# Mutating a minibinder against a DUF2591 protein

The target is a DUF2591 domain-containing protein from Enterobacteriaceae.

Target sequence: MKNITAWDGEGLPPVGCECEYETKFDGWKPVRIELIKSEGIAFTWLSNSQAYNGLDCVGVQKAGSFRPIRSEADKKRDAAISAIDAACLLVRDASKTAEAIYDAIAAGDIPGIKIE

Starting binder sequence: SFEEFARELAARLGIPPFTVDLVRRMLDRPPGEVLAEAGPSPRDARNALRLARVLRRIVEILEARQ

Co-folded model of the target and the binder:
């Protein structure tokens, strides 16, 4: 019996893999790829929400909207990077960027990173 | 083709081939009418409607690319 196929993010997700699809308004949602053909990419939503359930399909031009399911470590890393980026967007003086990041860490705004 | 896509998808999902035939009939007639006439089990009816949704999406995708 074939296990769930792992995908490294290169090219098209393999049939049978579990990955994430980027919705237009609700971010990334887990899916299982069922079939890929020139007609489209068929998948099953793995969430139980009213909008994202059951069998569905998107055009092949949406192939770039799939990504591997992230590990807990990867999720934490991405959240920290997003928070750092947000702190940097508030900086008006580029010479103050390092200080803004340090202050964000000290304020507890960066998940998973602490100053003693 | 749509039919080949639907048959291959049905096979992958373990959906019987006669369900694909139901879906084909739904393309030309209202789904409720086809289901009442054929009288499938509730599971077979749900599977037919699931596949019909996908085929409708594919039609929309292909027409948008024209």
């Amino acid at each position: 019996m074939k296990n769930i196929t792992a995908w490294d993010g290169e090219g098209l997700p393999p049939v049978g893999c579990e990955c994430e699809y980027e919705t237009k308004f609700d971010g990334w949602k887990p899916v299982r790829i069922e079939l890929i053909k020139s007609e489209g990419i068929a998948f099953t939503w793995l969430s139980n929400s009213q909008a994202y359930n059951g069998l569905d399909c998107v055009g092949v031009q949406k192939a770039g909207s799939f990504r591997p399911i992230r590990s807990e470590a990867d999720k934490k890393r991405d959240a920290a990077i997003s928070a750092i980026d947000a702190a940097c967007l508030l900086v008006r003086d580029a010479s103050k960027t390092a200080e803004a990041i340090y202050d964000a860490i000290a304020a507890g705004d960066i998940p998973g990173i602490k100053i003693e | 083709s749509f039919e080949e896509f639907a048959r291959e998808l049905a096979a992958r999902l373990g959906i019987p081939p006669f369900t694909v035939d139901l879906v084909r009939r739904m393309l030309d007639r209202p789904p409720g009418e086809v289901l009442a006439e054929a009288g499938p089990s509730p599971r077979d009816a749900r599977n037919a409607l699931r596949l019909a949704r996908v085929l409708r999406r594919i039609v929309e995708i292909l027409e948008a690319r024209q």

Every structure and outcome described here is computed, and none comes from a measurement.

## 1. Glu3 and Ile58

With leucine in place of both Glu3 and Ile58, the binder is predicted to bind better than the starting design. Position 3, in helix 1, has no stable target contact in either form. In helix 4, Leu58 lies against target Glu39 and Cys57, as isoleucine did. Helix 1 gains contacts: binder Phe2, Phe5 and Leu9 now reach target Glu39, Gly40 and Leu55, respectively. The helices may sit more snugly, though neither mutation can be credited alone. This mutant becomes the parent, the design on which further mutations are made.

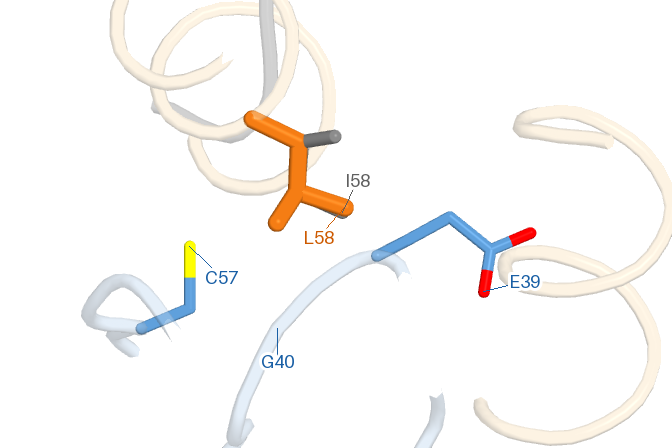
Leucine (orange) in place of Ile58 (gray), with target Glu39, Gly40 and Cys57 in blue. The close-ups each come from a single predicted structure, whose polar contacts are dashed; the discussion ignores those that don't recur across predictions.

## 2. Leu22

Isoleucine in place of Leu22 is expected to enhance affinity. Neither side chain makes a lasting contact with the target from this position in helix 2, so the interface offers no direct explanation. An effect on the binder's own packing is possible. Ile22 is carried forward in the parent.

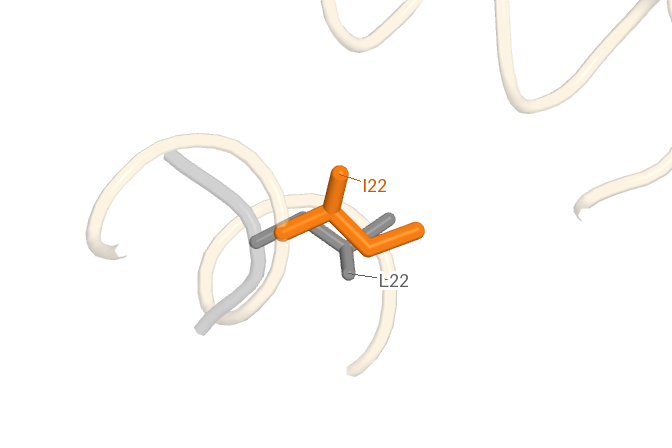
Isoleucine in place of Leu22, with no target residue near enough to show.

## 3. Ile61

Threonine in place of Ile61 is predicted to be tolerated, with binding about level with the parent's. Isoleucine covers target Cys57, Val58 and Gly59, whereas the smaller, more polar threonine reaches only Gly59. Elsewhere, binder Arg53 gains a hydrogen bond to the backbone of target Leu55, while binder Leu9 leaves that residue and binder Arg12 loses its salt bridge to target Glu34. The lost contacts appear to be minor or compensated. The parent keeps Ile61.

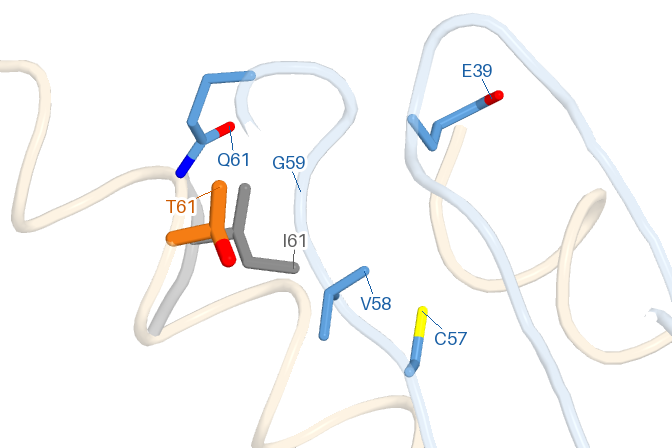
Threonine in place of Ile61, near target Cys57, Val58 and Gly59.

## 4. Leu13

Computed binding goes down sharply with lysine in place of Leu13. Like leucine, the lysine rests against target Glu34 and Leu55, and it even forms a salt bridge with Glu34. However, its positive charge also comes close to target Arg32. That repulsion, together with the cost of drawing a charged group partly out of water, probably outweighs the new ion pair. Leu13 stays.

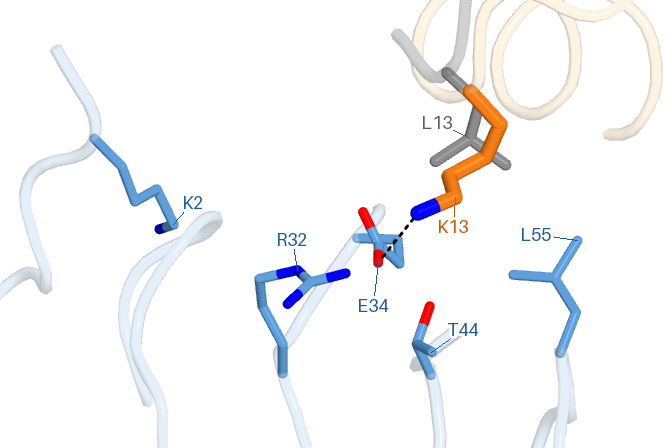
Lysine in place of Leu13, with target Arg32, Glu34 and Leu55.

## 5. Arg53 and Leu58

Histidine in place of Arg53, combined with serine in place of Leu58, is predicted to be highly damaging. Arg53 forms a salt bridge with target Asp56 and a hydrogen bond to the backbone of target Asn53. Histidine touches and hydrogen-bonds to Asp56 but makes no ion pair. Ser58 trades leucine's packing against target Glu39 and Cys57 for a hydrogen bond to the Glu39 backbone. Binder Phe5 also loses target Gly40 and Ala42, and binder Arg57 loses Cys57. The new hydrogen bonds seem a poor exchange for charge pairing and nonpolar contact, although the blame cannot be divided. Neither mutation is kept.

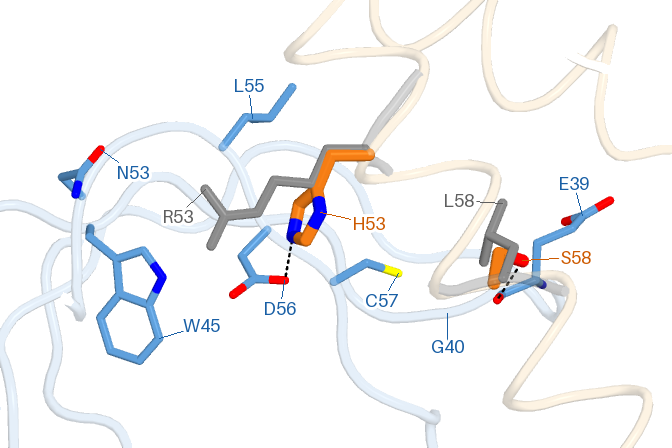
Histidine in place of Arg53 and serine in place of Leu58, with target Glu39, Asn53, Asp56 and Cys57.

## 6. Leu13 and Leu51

A mutant with glutamine in place of Leu13 and lysine in place of Leu51 is predicted to bind far worse. In the parent, Leu13 meets target Glu34 and Leu55, while Leu51 only grazes Leu55. The mutant cannot be placed reliably on the target, so its contacts are unknown. Swapping two leucines for polar residues could disturb the interface, the binder's fold or both. The parent is unchanged.

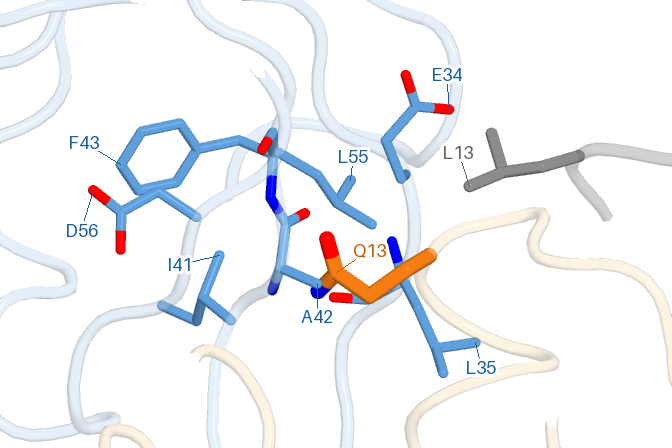
Glutamine in place of Leu13, overlaid on the parent's pose beside target Glu34, Leu35, Ala42 and Leu55.

## 7. Thr19 and Val23

Valine in place of Thr19, together with alanine in place of Val23, is predicted to be advantageous. Both positions lie in helix 2 and have no persistent target contact before or after, so contacts do not account for the gain. Alanine generally suits a helix better than valine does, which might help the fold, but the two effects are not separated. Both mutations pass into the parent.

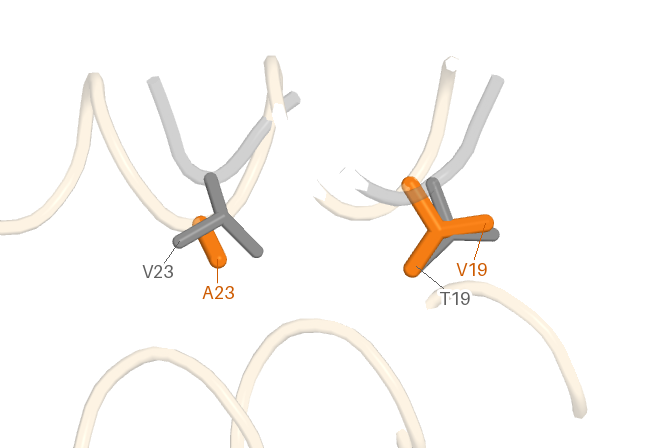
Valine in place of Thr19 and alanine in place of Val23, with no target residue close enough to draw.

## 8. Arg57

Glutamate in place of Arg57 is expected to reduce affinity. Both side chains lean on target Cys57, but the salt bridge to target Asp56 gives way to two neighboring negative charges. Binder Ile61 also slips off Cys57. The likeliest cause is the switch from attraction to repulsion at Asp56, and the parent retains Arg57.

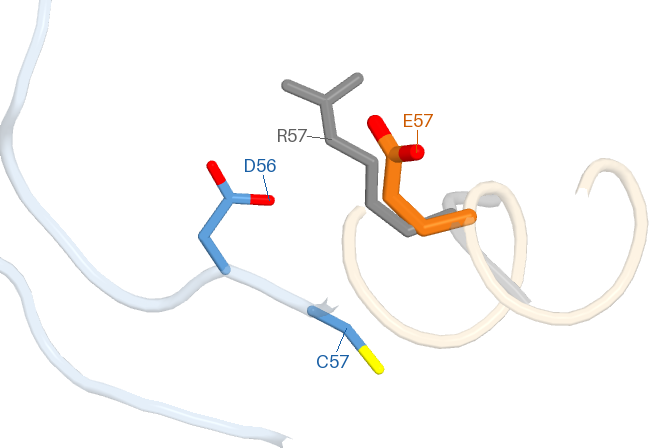
Glutamate in place of Arg57, beside target Asp56 and Cys57.

## 9. Arg24 and Arg50

Computed binding holds steady with alanine in place of Arg24 and histidine in place of Arg50. Position 24 does not engage the target in either form. His50 preserves arginine's contact with target Leu55 and adds target Gly54, and binder Leu51 settles against Leu55 too. Meanwhile, binder Ser1 loses its backbone hydrogen bond to target Glu39, and binder Arg53 its salt bridge to target Asp56. These gains and losses may cancel. The mutations are not carried forward.

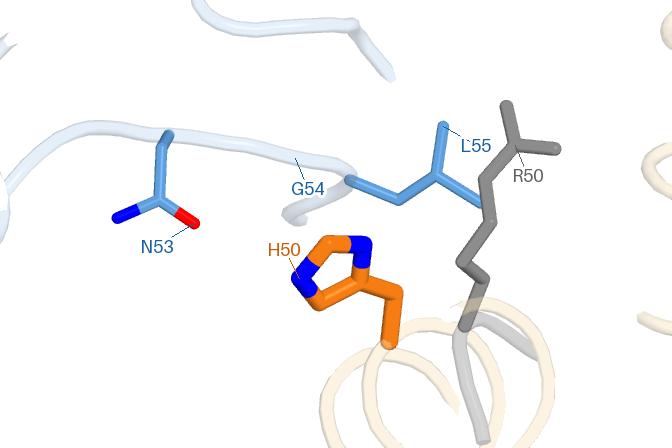
Histidine in place of Arg50, with target Asn53, Gly54 and Leu55.

## 10. Phe5 and Leu13

Pairing isoleucine in place of Phe5 with methionine in place of Leu13 is expected to reduce affinity greatly. The phenylalanine ring spreads across target Leu35, Lys37, Glu39, Gly40, Ala42 and Cys57, of which the shorter isoleucine retains only Lys37 and Glu39. The backbone hydrogen bond from binder Ser1 to Glu39 also disappears. Methionine maintains leucine's contact with target Leu55, so suspicion falls mainly on the missing ring, though this pair cannot prove it. Both mutations are dropped.

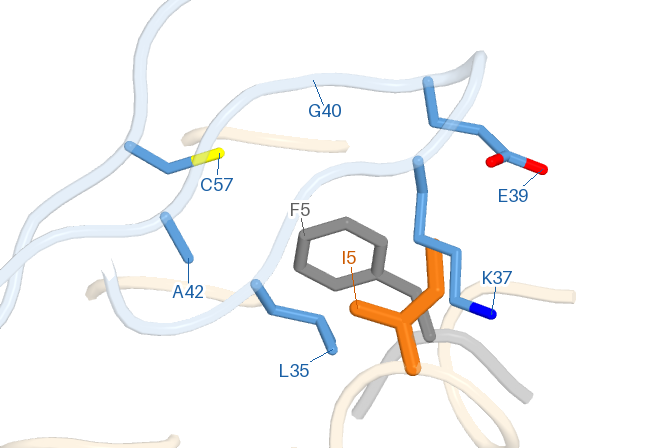
Isoleucine in place of Phe5, among target Leu35, Lys37, Glu39, Gly40, Ala42 and Cys57.

## 11. Phe5 and Leu9

With tyrosine in place of Phe5 and isoleucine in place of Leu9, the binder is predicted to bind worse. Tyrosine keeps much of the ring's packing and hydrogen-bonds to the backbone of target Gly40 and Ala42, but it no longer nestles against Gly40 or target Cys57. Ile9 holds on to target Leu35, Ala42 and Leu55 while losing Glu34. Accommodating the hydroxyl may shift the ring, or isoleucine's branching near the backbone may fit less well. The parent keeps Phe5 and Leu9.

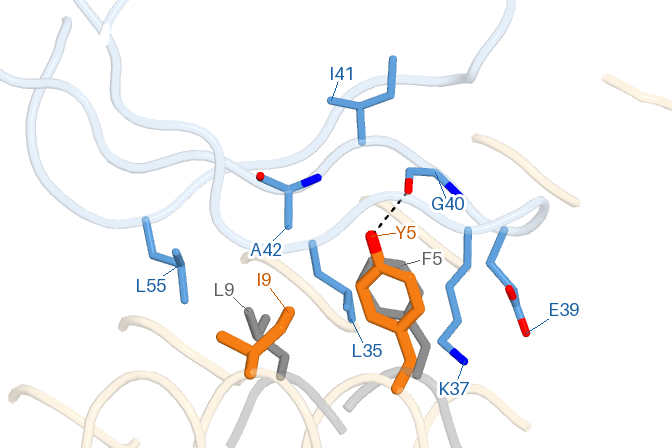
Tyrosine in place of Phe5 and isoleucine in place of Leu9, with target Leu35, Gly40, Ala42 and Leu55.

## 12. Ser1 and Leu13

Lysine in place of Ser1, along with glutamate in place of Leu13, is predicted to be severely damaging. Ser1 hydrogen-bonds through its backbone to target Glu39, which Lys1 merely brushes. Glu13 still meets target Leu55 but brings a negative charge close to target Glu34, and binder Val54 loses target Cys57. The change at position 1 may contribute, yet the result echoes mutant 4 and suggests that position 13 is a poor home for either charge. The parent stays as it is.

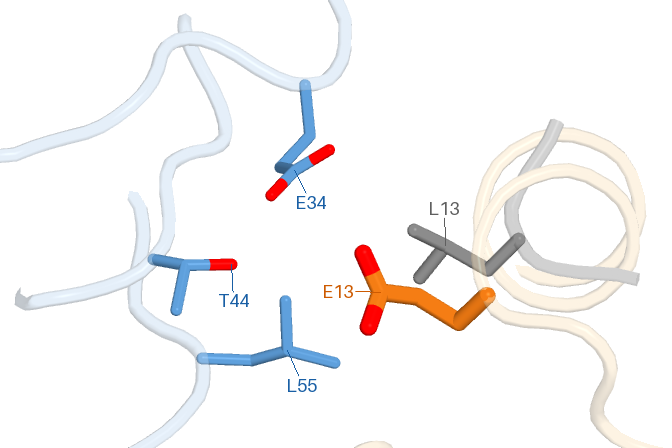
Glutamate in place of Leu13, near target Glu34, Thr44 and Leu55.

## 13. Phe5

With lysine in place of Phe5 as the only mutation, computed binding goes down steeply. No trustworthy bound arrangement emerges, so lysine's contacts cannot be described. A flexible, charged chain presumably cannot replace the broad, flat ring that covers target Leu35, Ala42, Cys57 and their neighbors, even with the acidic target Glu39 nearby. Phe5 is retained.

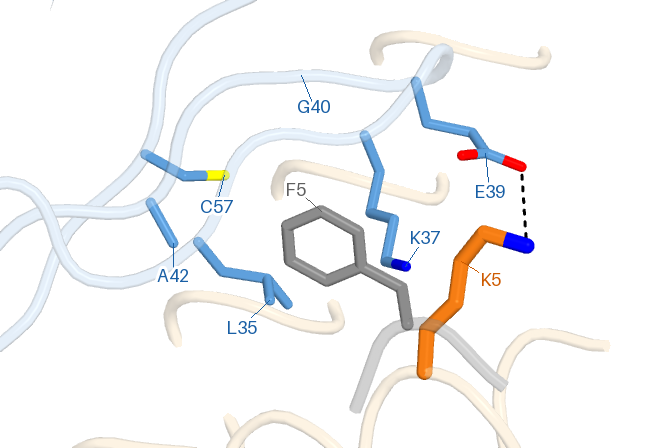
Lysine in place of Phe5, with target Leu35, Lys37, Glu39, Ala42 and Cys57.

## 14. Pro30 and Ile61

Aspartate in place of both Pro30 and Ile61 leaves expected affinity about the same. Position 30, in a loop, has no regular target contact either way. Asp61 gives up target Cys57 and Val58, stays against target Gly59 and hydrogen-bonds to the target's Gln61. Binder Glu4 also comes near the like charge of target Glu39. As with threonine in mutant 3, a large nonpolar side chain seems optional at binder position 61. Neither aspartate is adopted.

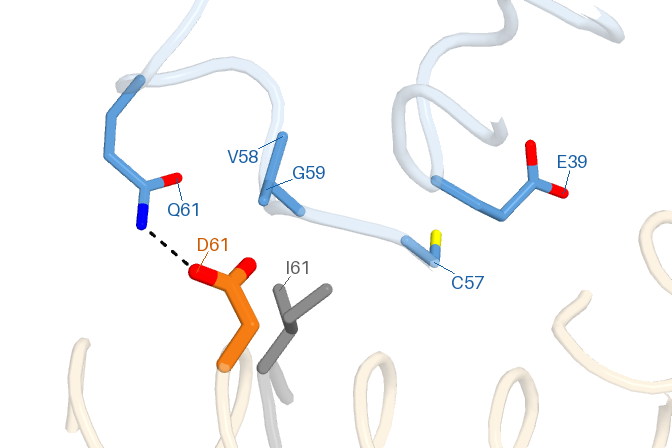
Aspartate in place of Ile61, with target Cys57, Val58, Gly59 and Gln61.

## 15. Arg65

Glutamate in place of Arg65 is predicted to be tolerated, with little change in binding. From the end of helix 4, arginine only skims target Ser38, Glu39 and Val60, and glutamate makes no sustained contact. Binder Ile61 loses target Cys57, as it did in mutant 8. The same charge reversal probably costs less here because Arg65 has no salt bridge with the target to lose. The parent keeps Arg65.

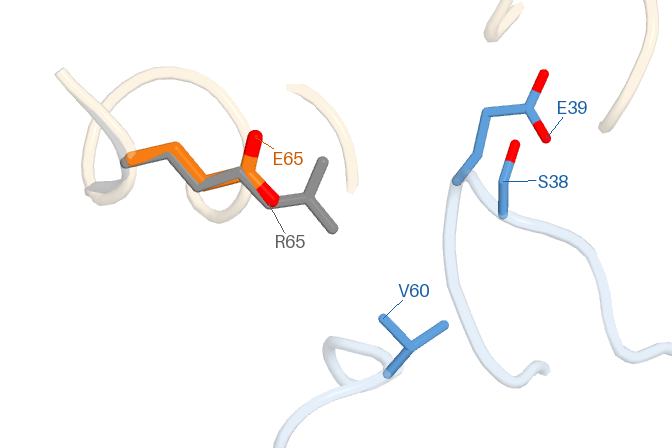
Glutamate in place of Arg65, near target Ser38, Glu39 and Val60.

## 16. Phe2 and Glu8

A mutant carrying lysine in place of Phe2 and isoleucine in place of Glu8 is predicted to bind about as well as the parent. Lys2 hardly reaches target Glu39, against which phenylalanine rests. Ile8 maintains the contact with target Leu35 but cannot form glutamate's salt bridge to target Lys37. Both lost interactions appear dispensable, unless the mutations offset each other. The parent is retained.

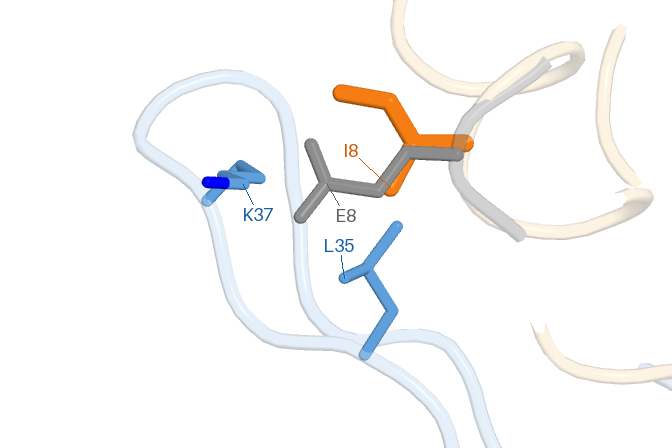
Isoleucine in place of Glu8, beside target Leu35 and Lys37.

## The resulting design and the target's preferences

The best design overall is mutant 7, which is predicted to bind far better than the start and has a confidently modelled interface. It carries leucine in place of Glu3 and Ile58, valine in place of Thr19, isoleucine in place of Leu22 and alanine in place of Val23.

Final binder sequence: SFLEFARELAARLGIPPFVVDIARRMLDRPPGEVLAEAGPSPRDARNALRLARVLRRLVEILEARQ

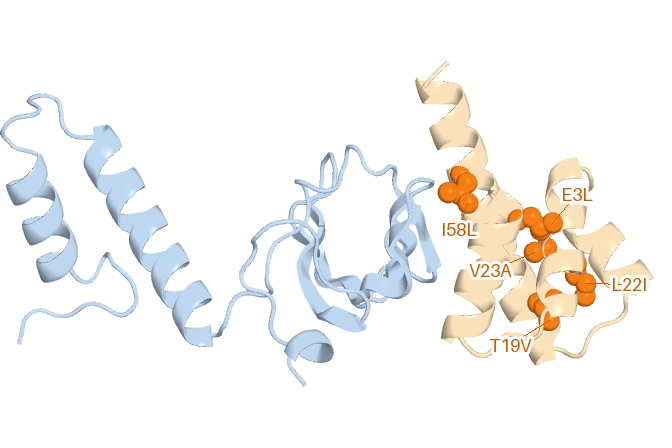
The final complex, with the target in pale blue, the binder in pale orange and the side chains that differ from the start as orange spheres.

The predictions favor a binder that lays nonpolar side chains from helices 1 and 4 across the target's strands. In helix 1, that means phenylalanine at position 5 over target Leu35, Ala42 and Cys57, with leucines at 9 and 13 against target Leu55. In helix 4, Val54 and Leu58 adjoin target Cys57, while arginines at 53 and 57 pair with target Asp56. Val19, Ile22 and Ala23 are favored as a set away from the interface, for reasons the contacts leave open. Binder positions 2, 8, 50, 61 and 65 accept the substitutions tried.

Single mutations argue most clearly against lysine at position 5 or 13 and glutamate at 57. With less certainty, the paired mutations also advise against shrinking or hydroxylating the ring at 5, placing other polar residues at 13, or exchanging the salt bridge at 53 and the packing at 58 for hydrogen bonds.